# Replacements in a minibinder against a DUF3795 protein

The target is a DUF3795 domain-containing protein from Candidatus Thorarchaeota.

Target sequence: MTESTIAYCGLDCATCPAHLAWKNDDDKLRKKQAAEWGSPDYPITAEEINCVGCKVDAEPKFKFCAACGVKSCASERGVETCAHCDDYGCDTLEGWLQQAGDELRQKLEKMRAAL

Starting minibinder sequence: HHHHKNRKKRREAMKLIIRIIINTIKEIIRIIINGIENGGEETEEETLRKIRKAIMKAMMHIMMTIAAAA

Predicted starting complex, target first:
Amino acid sequence: MTESTIAYCGLDCATCPAHLAWKNDDDKLRKKQAAEWGSPDYPITAEEINCVGCKVDAEPKFKFCAACGVKSCASERGVETCAHCDDYGCDTLEGWLQQAGDELRQKLEKMRAAL
Amino acid sequence: HHHHKNRKKRREAMKLIIRIIINTIKEIIRIIINGIENGGEETEEETLRKIRKAIMKAMMHIMMTIAAAA
């Protein structure tokens, strides 16, 4: 059941604040997360904190989805996640993992080994 | 003259990206100084966590700015 919430990069939407705010219609979480993700240089509003999940073909999606190179590449190739891709470890994924951290990298490694 | 709109968008995006980078560097310096001054109350791990969070946020803003200007 939770496998449908796993994004192309391996992140679990079930723990994503934008997904949780949309799923639960939680305006308190929206306000909190907008303040944390935004800045004076790049303001984000509470109304923007929504996301059905990057792999769902529906709206709404958080605005970062349009900028995510991992989502763009994996969806175009038709793979379920980056762990399923023949080019695993490419520059696009590596750039994202440098920001997202070793825990996500290890999750993807485990997913790939289980294939 | 359709090219003027795209070129202006890219120029404005670059200005914003530069501002984000500069302000992020300032924030990182502030985080480091505060970590040193509060060493008894704040661990090195917490200081590093704040730095990584600032960098990740800046990178997300930059990537969204680039995508909007494409």

All structures and binding outcomes here are computed predictions, not experimental measurements.

## Mutant 1: L to E at position 16, R to E at position 19, K to F at position 57

Is this mutant predicted to hold the target more firmly than the starting design, our first incumbent?

Result: No, far less firmly. In the incumbent, binder L16 and R19 lie against target D41, with R19 forming a salt bridge, while binder K57 hydrogen-bonds to the backbone of target E36 and G38. The mutant has no reliable placement. Glutamates plausibly repel D41, and a phenylalanine side chain cannot donate hydrogen bonds, but these effects cannot be separated.

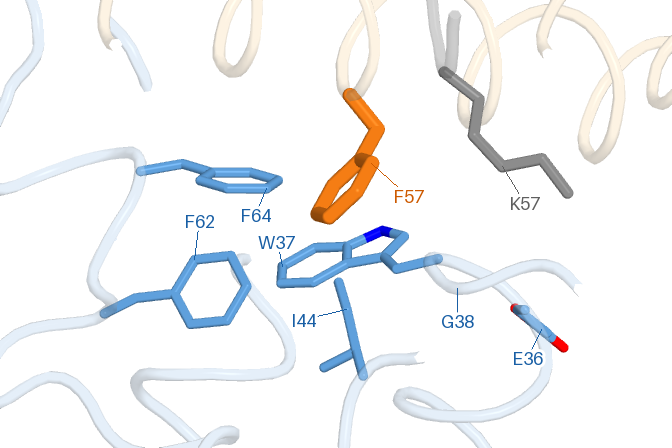
K to F at position 57 near target E36, W37 and G38, with the old side chain gray, the new one orange and target residues blue. Throughout, dashed lines are the polar contacts of just the one model drawn; a bond that most other predictions lack is treated as absent in the text.

## Mutant 2: I to R at position 55

Does this replacement reduce predicted binding?

Result: No, predicted binding roughly holds. Neither side chain keeps steady contact with the target. Neighboring binder M56 gains packing against target W96 and A100, without a clear benefit, so the incumbent stays.

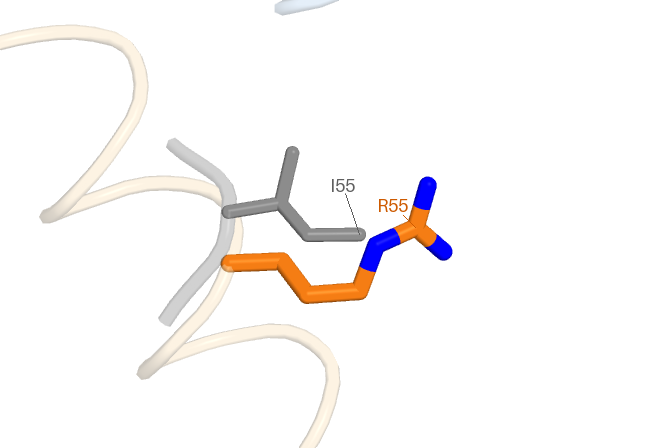
I to R at position 55, with no target residue close enough to draw.

## Mutant 3: R to F at position 19, M to H at position 56, M to F at position 64

Is this mutant predicted to improve on the incumbent?

Result: No, it is a large step backward. In the incumbent, binder R19 pairs with target D41, binder M56 grazes target W96 and Q99, and binder M64 rests on target Y42, K63 and F64. The mutant cannot be placed with confidence. The missing salt bridge or a rigid ring at position 64 could be responsible, though neither is isolated.

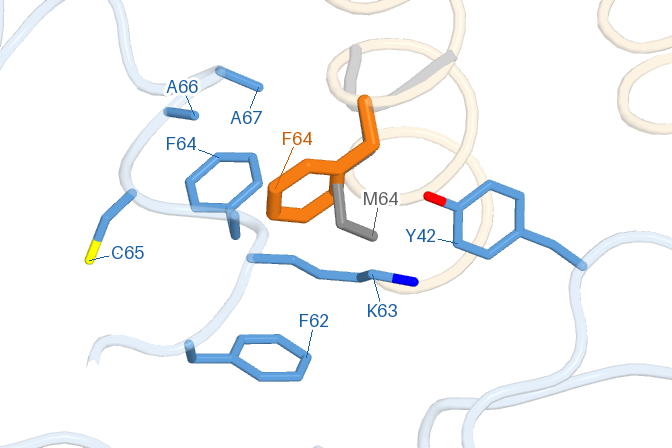
M to F at position 64, overlaid on the earlier pose near target Y42, K63 and F64.

## Mutant 4: K to E at position 57

Should we expect this replacement to leave binding intact, or change it?

Result: Change it, much for the worse in the prediction, with no dependable bound arrangement. Binder K57 lies against target W37 and hydrogen-bonds to the backbone of target E36 and G38. Glutamate is shorter and cannot donate to backbone carbonyls, so this site probably favors a long hydrogen-bond donor. That reading also fits mutant 1.

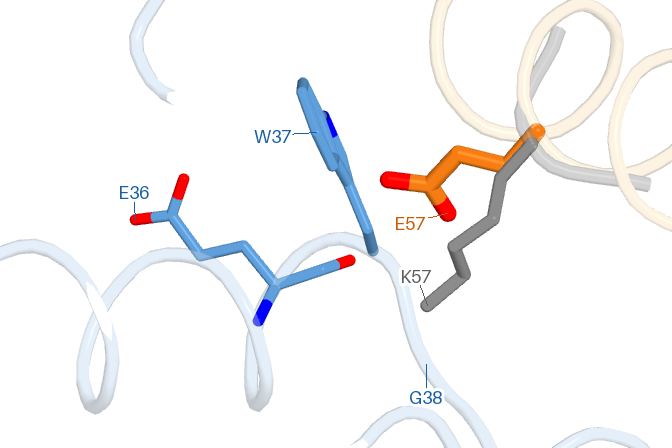
K to E at position 57, overlaid on the earlier pose near target E36, W37 and G38.

## Mutant 5: I to K at position 20, M to V at position 60

Do these replacements leave the target more firmly bound in the model?

Result: No, modelled binding is far weaker, and the binder's placement becomes uncertain. In the incumbent, binder I20 only brushes target D41, while binder M60 presses on target F64. Valine may be too short to reach that ring, and it suits helices less well, but the lysine could also contribute.

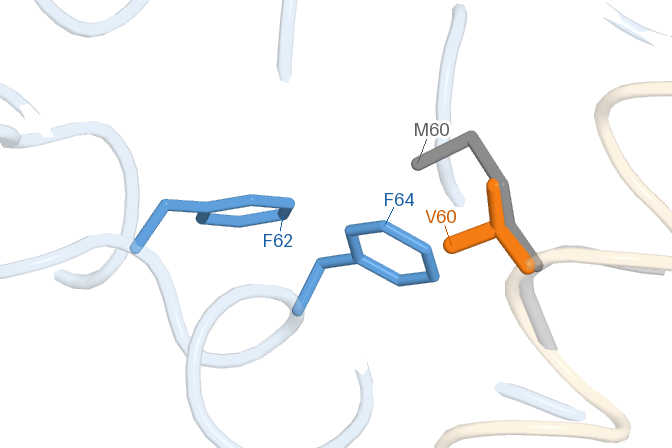
M to V at position 60, overlaid on the earlier pose near target F62 and F64.

## Mutant 6: H to I at position 61

Does isoleucine here reduce predicted binding?

Result: Yes, sharply. Binder H61 hydrogen-bonds to the backbone of target W37 and fits against target G38 and Y42. With isoleucine, no convincing complex emerges. The site seems to need a polar group as well as packing, and a branched hydrocarbon offers only packing.

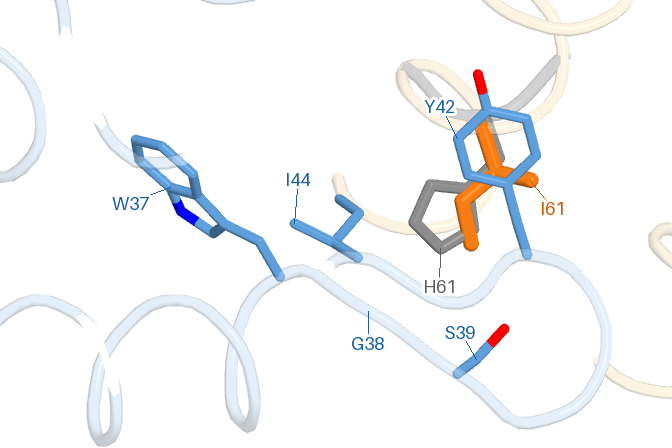
H to I at position 61, overlaid on the earlier pose near target W37, G38 and Y42.

## Mutant 7: L to M at position 16, N to Y at position 23

Is this pair a predicted improvement on the incumbent?

Result: No, it is a long step backward. Binder L16 leans on target D41, and binder N23 hydrogen-bonds to the same aspartate. The mutant has no trustworthy pose. Tyrosine may be too long to preserve that bond, although its effect is entangled with the methionine's.

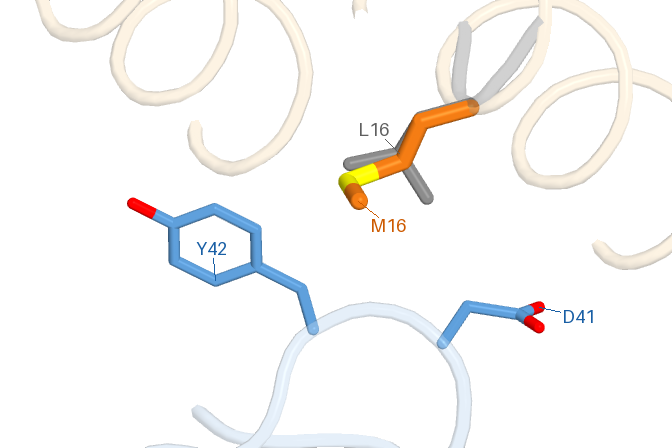
L to M at position 16, overlaid on the earlier pose near target D41 and Y42.

## Mutant 8: M to F at position 59, M to Q at position 63

Should we expect these replacements to preserve binding, or change it?

Result: Change it, for the better in the prediction. Binder M59 packs against target Q99, whereas F59 also reaches target W96, as does binder M56. Binder Q63 only skims target F64 and A67, where M63 rested on that phenylalanine. Aromatic packing against W96 is a plausible source of the gain, but neither replacement is tested alone. Both enter the new incumbent.

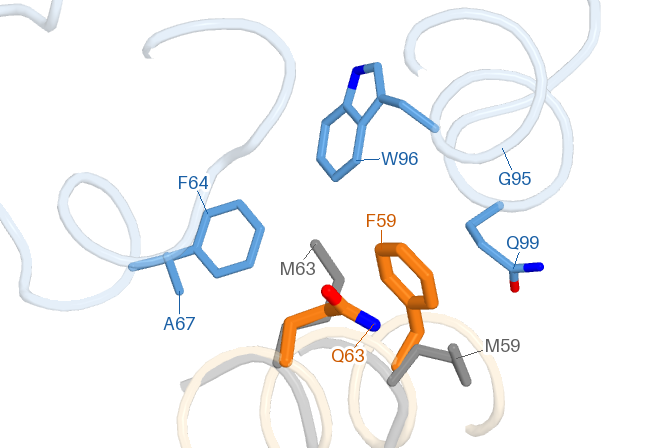
M to F at position 59 and M to Q at position 63, near target F64, A67, W96 and Q99.

## Mutant 9: I to R at position 55

Does this replacement, now made in mutant 8, leave the target more firmly bound in the model?

Result: Yes, modelled binding is firmer. Binder I55 grazes target Q99, and R55 lightly touches both Q98 and Q99, while binder Q63 settles against target F64. The same replacement is about neutral in mutant 2, so its value appears to depend on the residues at binder positions 59 and 63. R55 is carried forward.

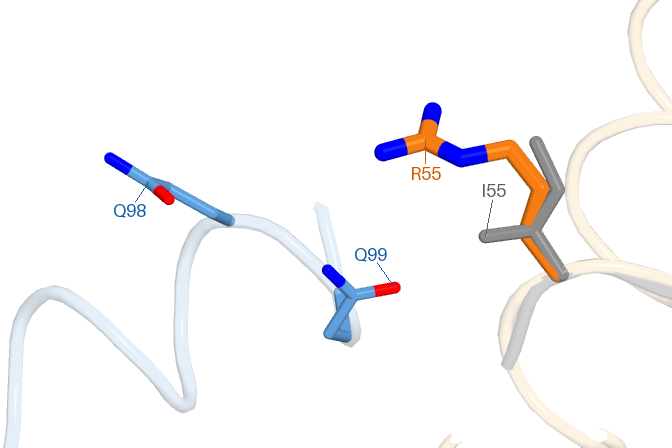
I to R at position 55, near target Q98 and Q99.

## Mutant 10: N to E at position 34

Does glutamate here reduce predicted binding?

Result: No, predicted binding stays about level. Neither residue at this position in the binder's first helix makes lasting contact with the target, which probably explains why the added charge matters little. Mutant 9 remains the incumbent.

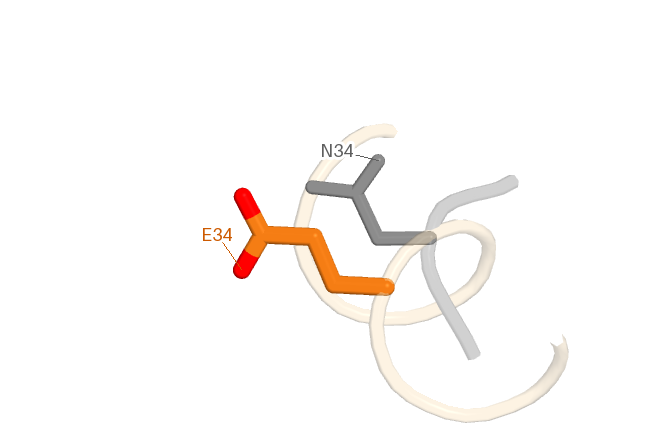
N to E at position 34, with no target residue close enough to draw.

## Mutant 11: M to H at position 56, M to L at position 64

Is this mutant predicted to be an improvement?

Result: No, a step backward. Binder M56 spans target W96, Q99 and A100, but H56 keeps only W96. Binder L64 retains methionine's contacts with target Y42, K63 and F64, and binder M60 gains target W37 and F62. The reduced coverage at position 56 suggests a cause, although leucine may also fit less well.

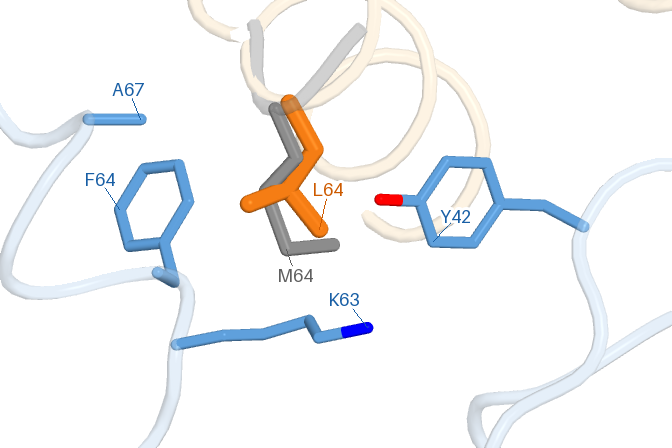
M to L at position 64, near target Y42, K63 and F64.

## Mutant 12: L to E at position 16, M to I at position 60, M to W at position 64

Should we expect binding to stay intact, or change?

Result: Expect a large change for the worse, with no reliable pose. In the incumbent, binder L16 meets target D41, binder M60 meets target F64, and binder M64 covers target Y42, K63 and F64. Charge repulsion from glutamate, branching in isoleucine and crowding by tryptophan are all possible causes.

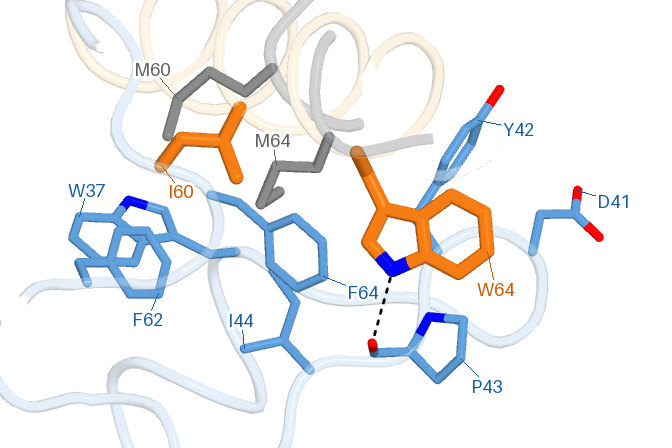
M to W at position 64 and M to I at position 60, near target W37, Y42, F62 and F64.

## Mutant 13: M to F at position 56, F to M at position 59, H to N at position 61

Is this mutant predicted to grip the target more firmly than the incumbent?

Result: No, far less firmly. Binder F56 loses methionine's steady contacts with target W96, Q99 and A100. Binder M59 keeps target W96 and Q99 and adds F64. Binder N61 preserves the backbone bond to target W37 and the packing on Y42, but loses G38, and binder K57 loses its bond to that glycine too. Both patches seem to loosen, with no single replacement clearly responsible.

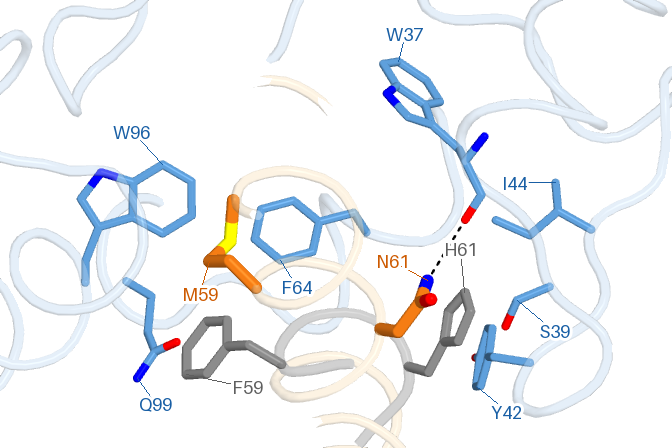
H to N at position 61 and F to M at position 59, near target W37, Y42, F64, W96 and Q99.

## Mutant 14: R to T at position 55, H to W at position 61

Do these replacements reduce predicted binding?

Result: Yes, severely, and the mutant finds no well-defined position on the target. In the incumbent, binder R55 brushes target Q98 and Q99, while binder H61 sits against target W37, G38 and Y42. Tryptophan can donate a hydrogen bond but may be too bulky here. Threonine may add to the loss.

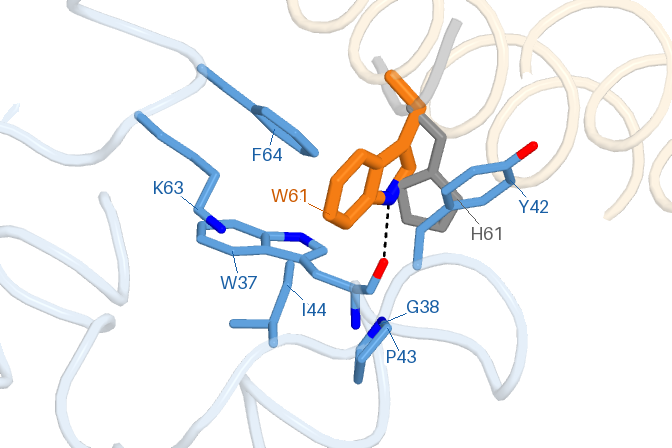
H to W at position 61, near target W37, G38 and Y42.

## Mutant 15: H to N at position 1, K to H at position 5, R to E at position 49

Is this trio a predicted improvement on the incumbent?

Result: Yes, an improvement. None of these binder positions touches the target steadily before or after, so their contacts do not explain it. An indirect effect of lowering the binder's positive charge is conceivable but untested. All three replacements join the incumbent.

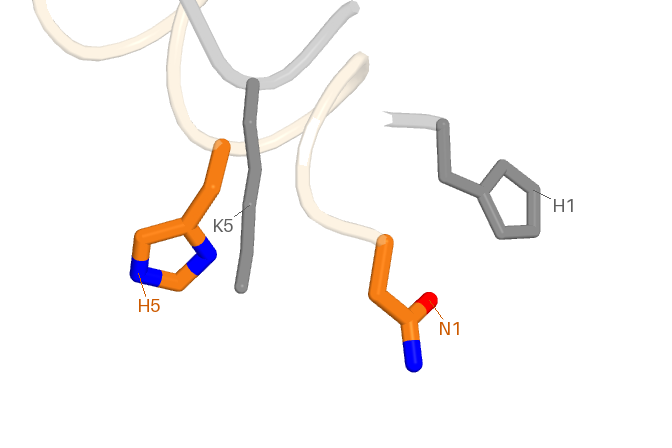
H to N at position 1 and K to H at position 5, with the old binder overlaid on the new pose and no target residue close enough to draw.

## Mutant 16: R to I at position 55, Q to M at position 63

Should we expect restoring these starting residues to leave binding intact, or change it?

Result: Change it, for the worse in the prediction. In the incumbent, binder R55 now hydrogen-bonds to the backbone of target Q98, whereas I55 merely grazes target Q99. Binder Q63 and M63 both rest on target F64. The lost bond is the likelier cause, in keeping with mutant 9, though position 63 may contribute.

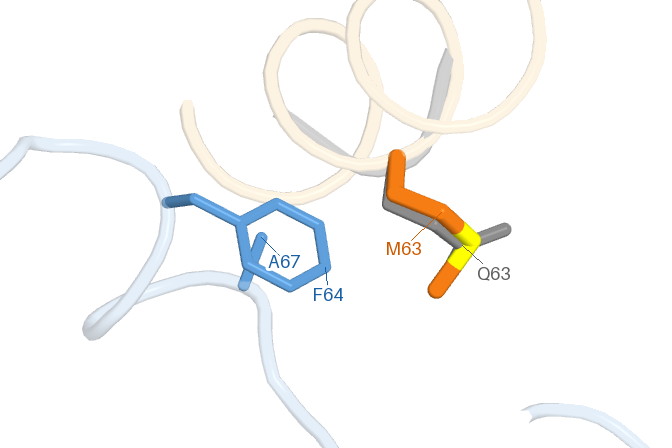
Q to M at position 63, near target F64 and A67.

## The final design and what this target favors

The best design is mutant 15, which differs from the start by carrying N1, H5, E49, R55, F59 and Q63. It is predicted to bind far better than the starting design, with moderate confidence in its modelled interface.

Final sequence: NHHHHNRKKRREAMKLIIRIIINTIKEIIRIIINGIENGGEETEEETLEKIRKARMKAFMHIQMTIAAAA

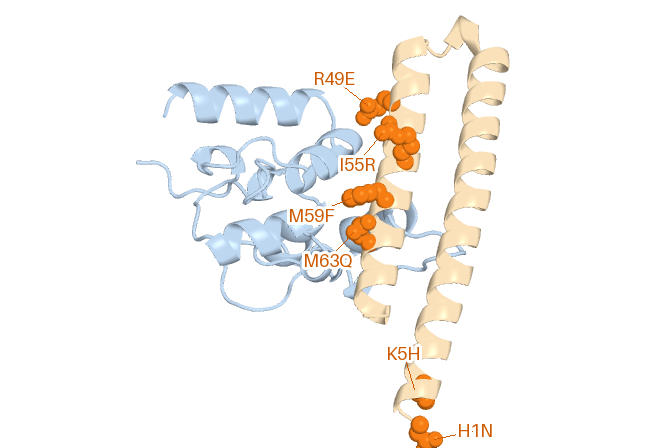
The whole final complex, with the target pale blue, the binder pale orange and side chains that differ from the start as orange spheres.

The predictions favor a binder whose second helix carries most of the interface. The clearest needs are a long hydrogen-bond donor at binder position 57 and a compact polar ring at 61, facing the target backbone from E36 to G38. Replacing K57 with glutamate or H61 with isoleucine is enough to weaken predicted binding greatly.

For packing, they favor flexible methionines at binder positions 60 and 64 against target F64, and M56 with F59 against target W96 and Q99, although this evidence comes from combined replacements. With F59 and Q63 present, arginine helps at binder position 55. In the final model, binder R55 and R52 hydrogen-bond to the target backbone from Q98 to A100. On the first helix, binder L16, R19 and N23 offer target D41 packing, positive charge and hydrogen bonding.

The predictions argue against acidic residues at binder position 57 or facing target D41, and against branched residues at binder position 60 or bulky aromatics at 56, 61 and 64. Apart from position 57, these cautions rest on mutants with several replacements and remain tentative.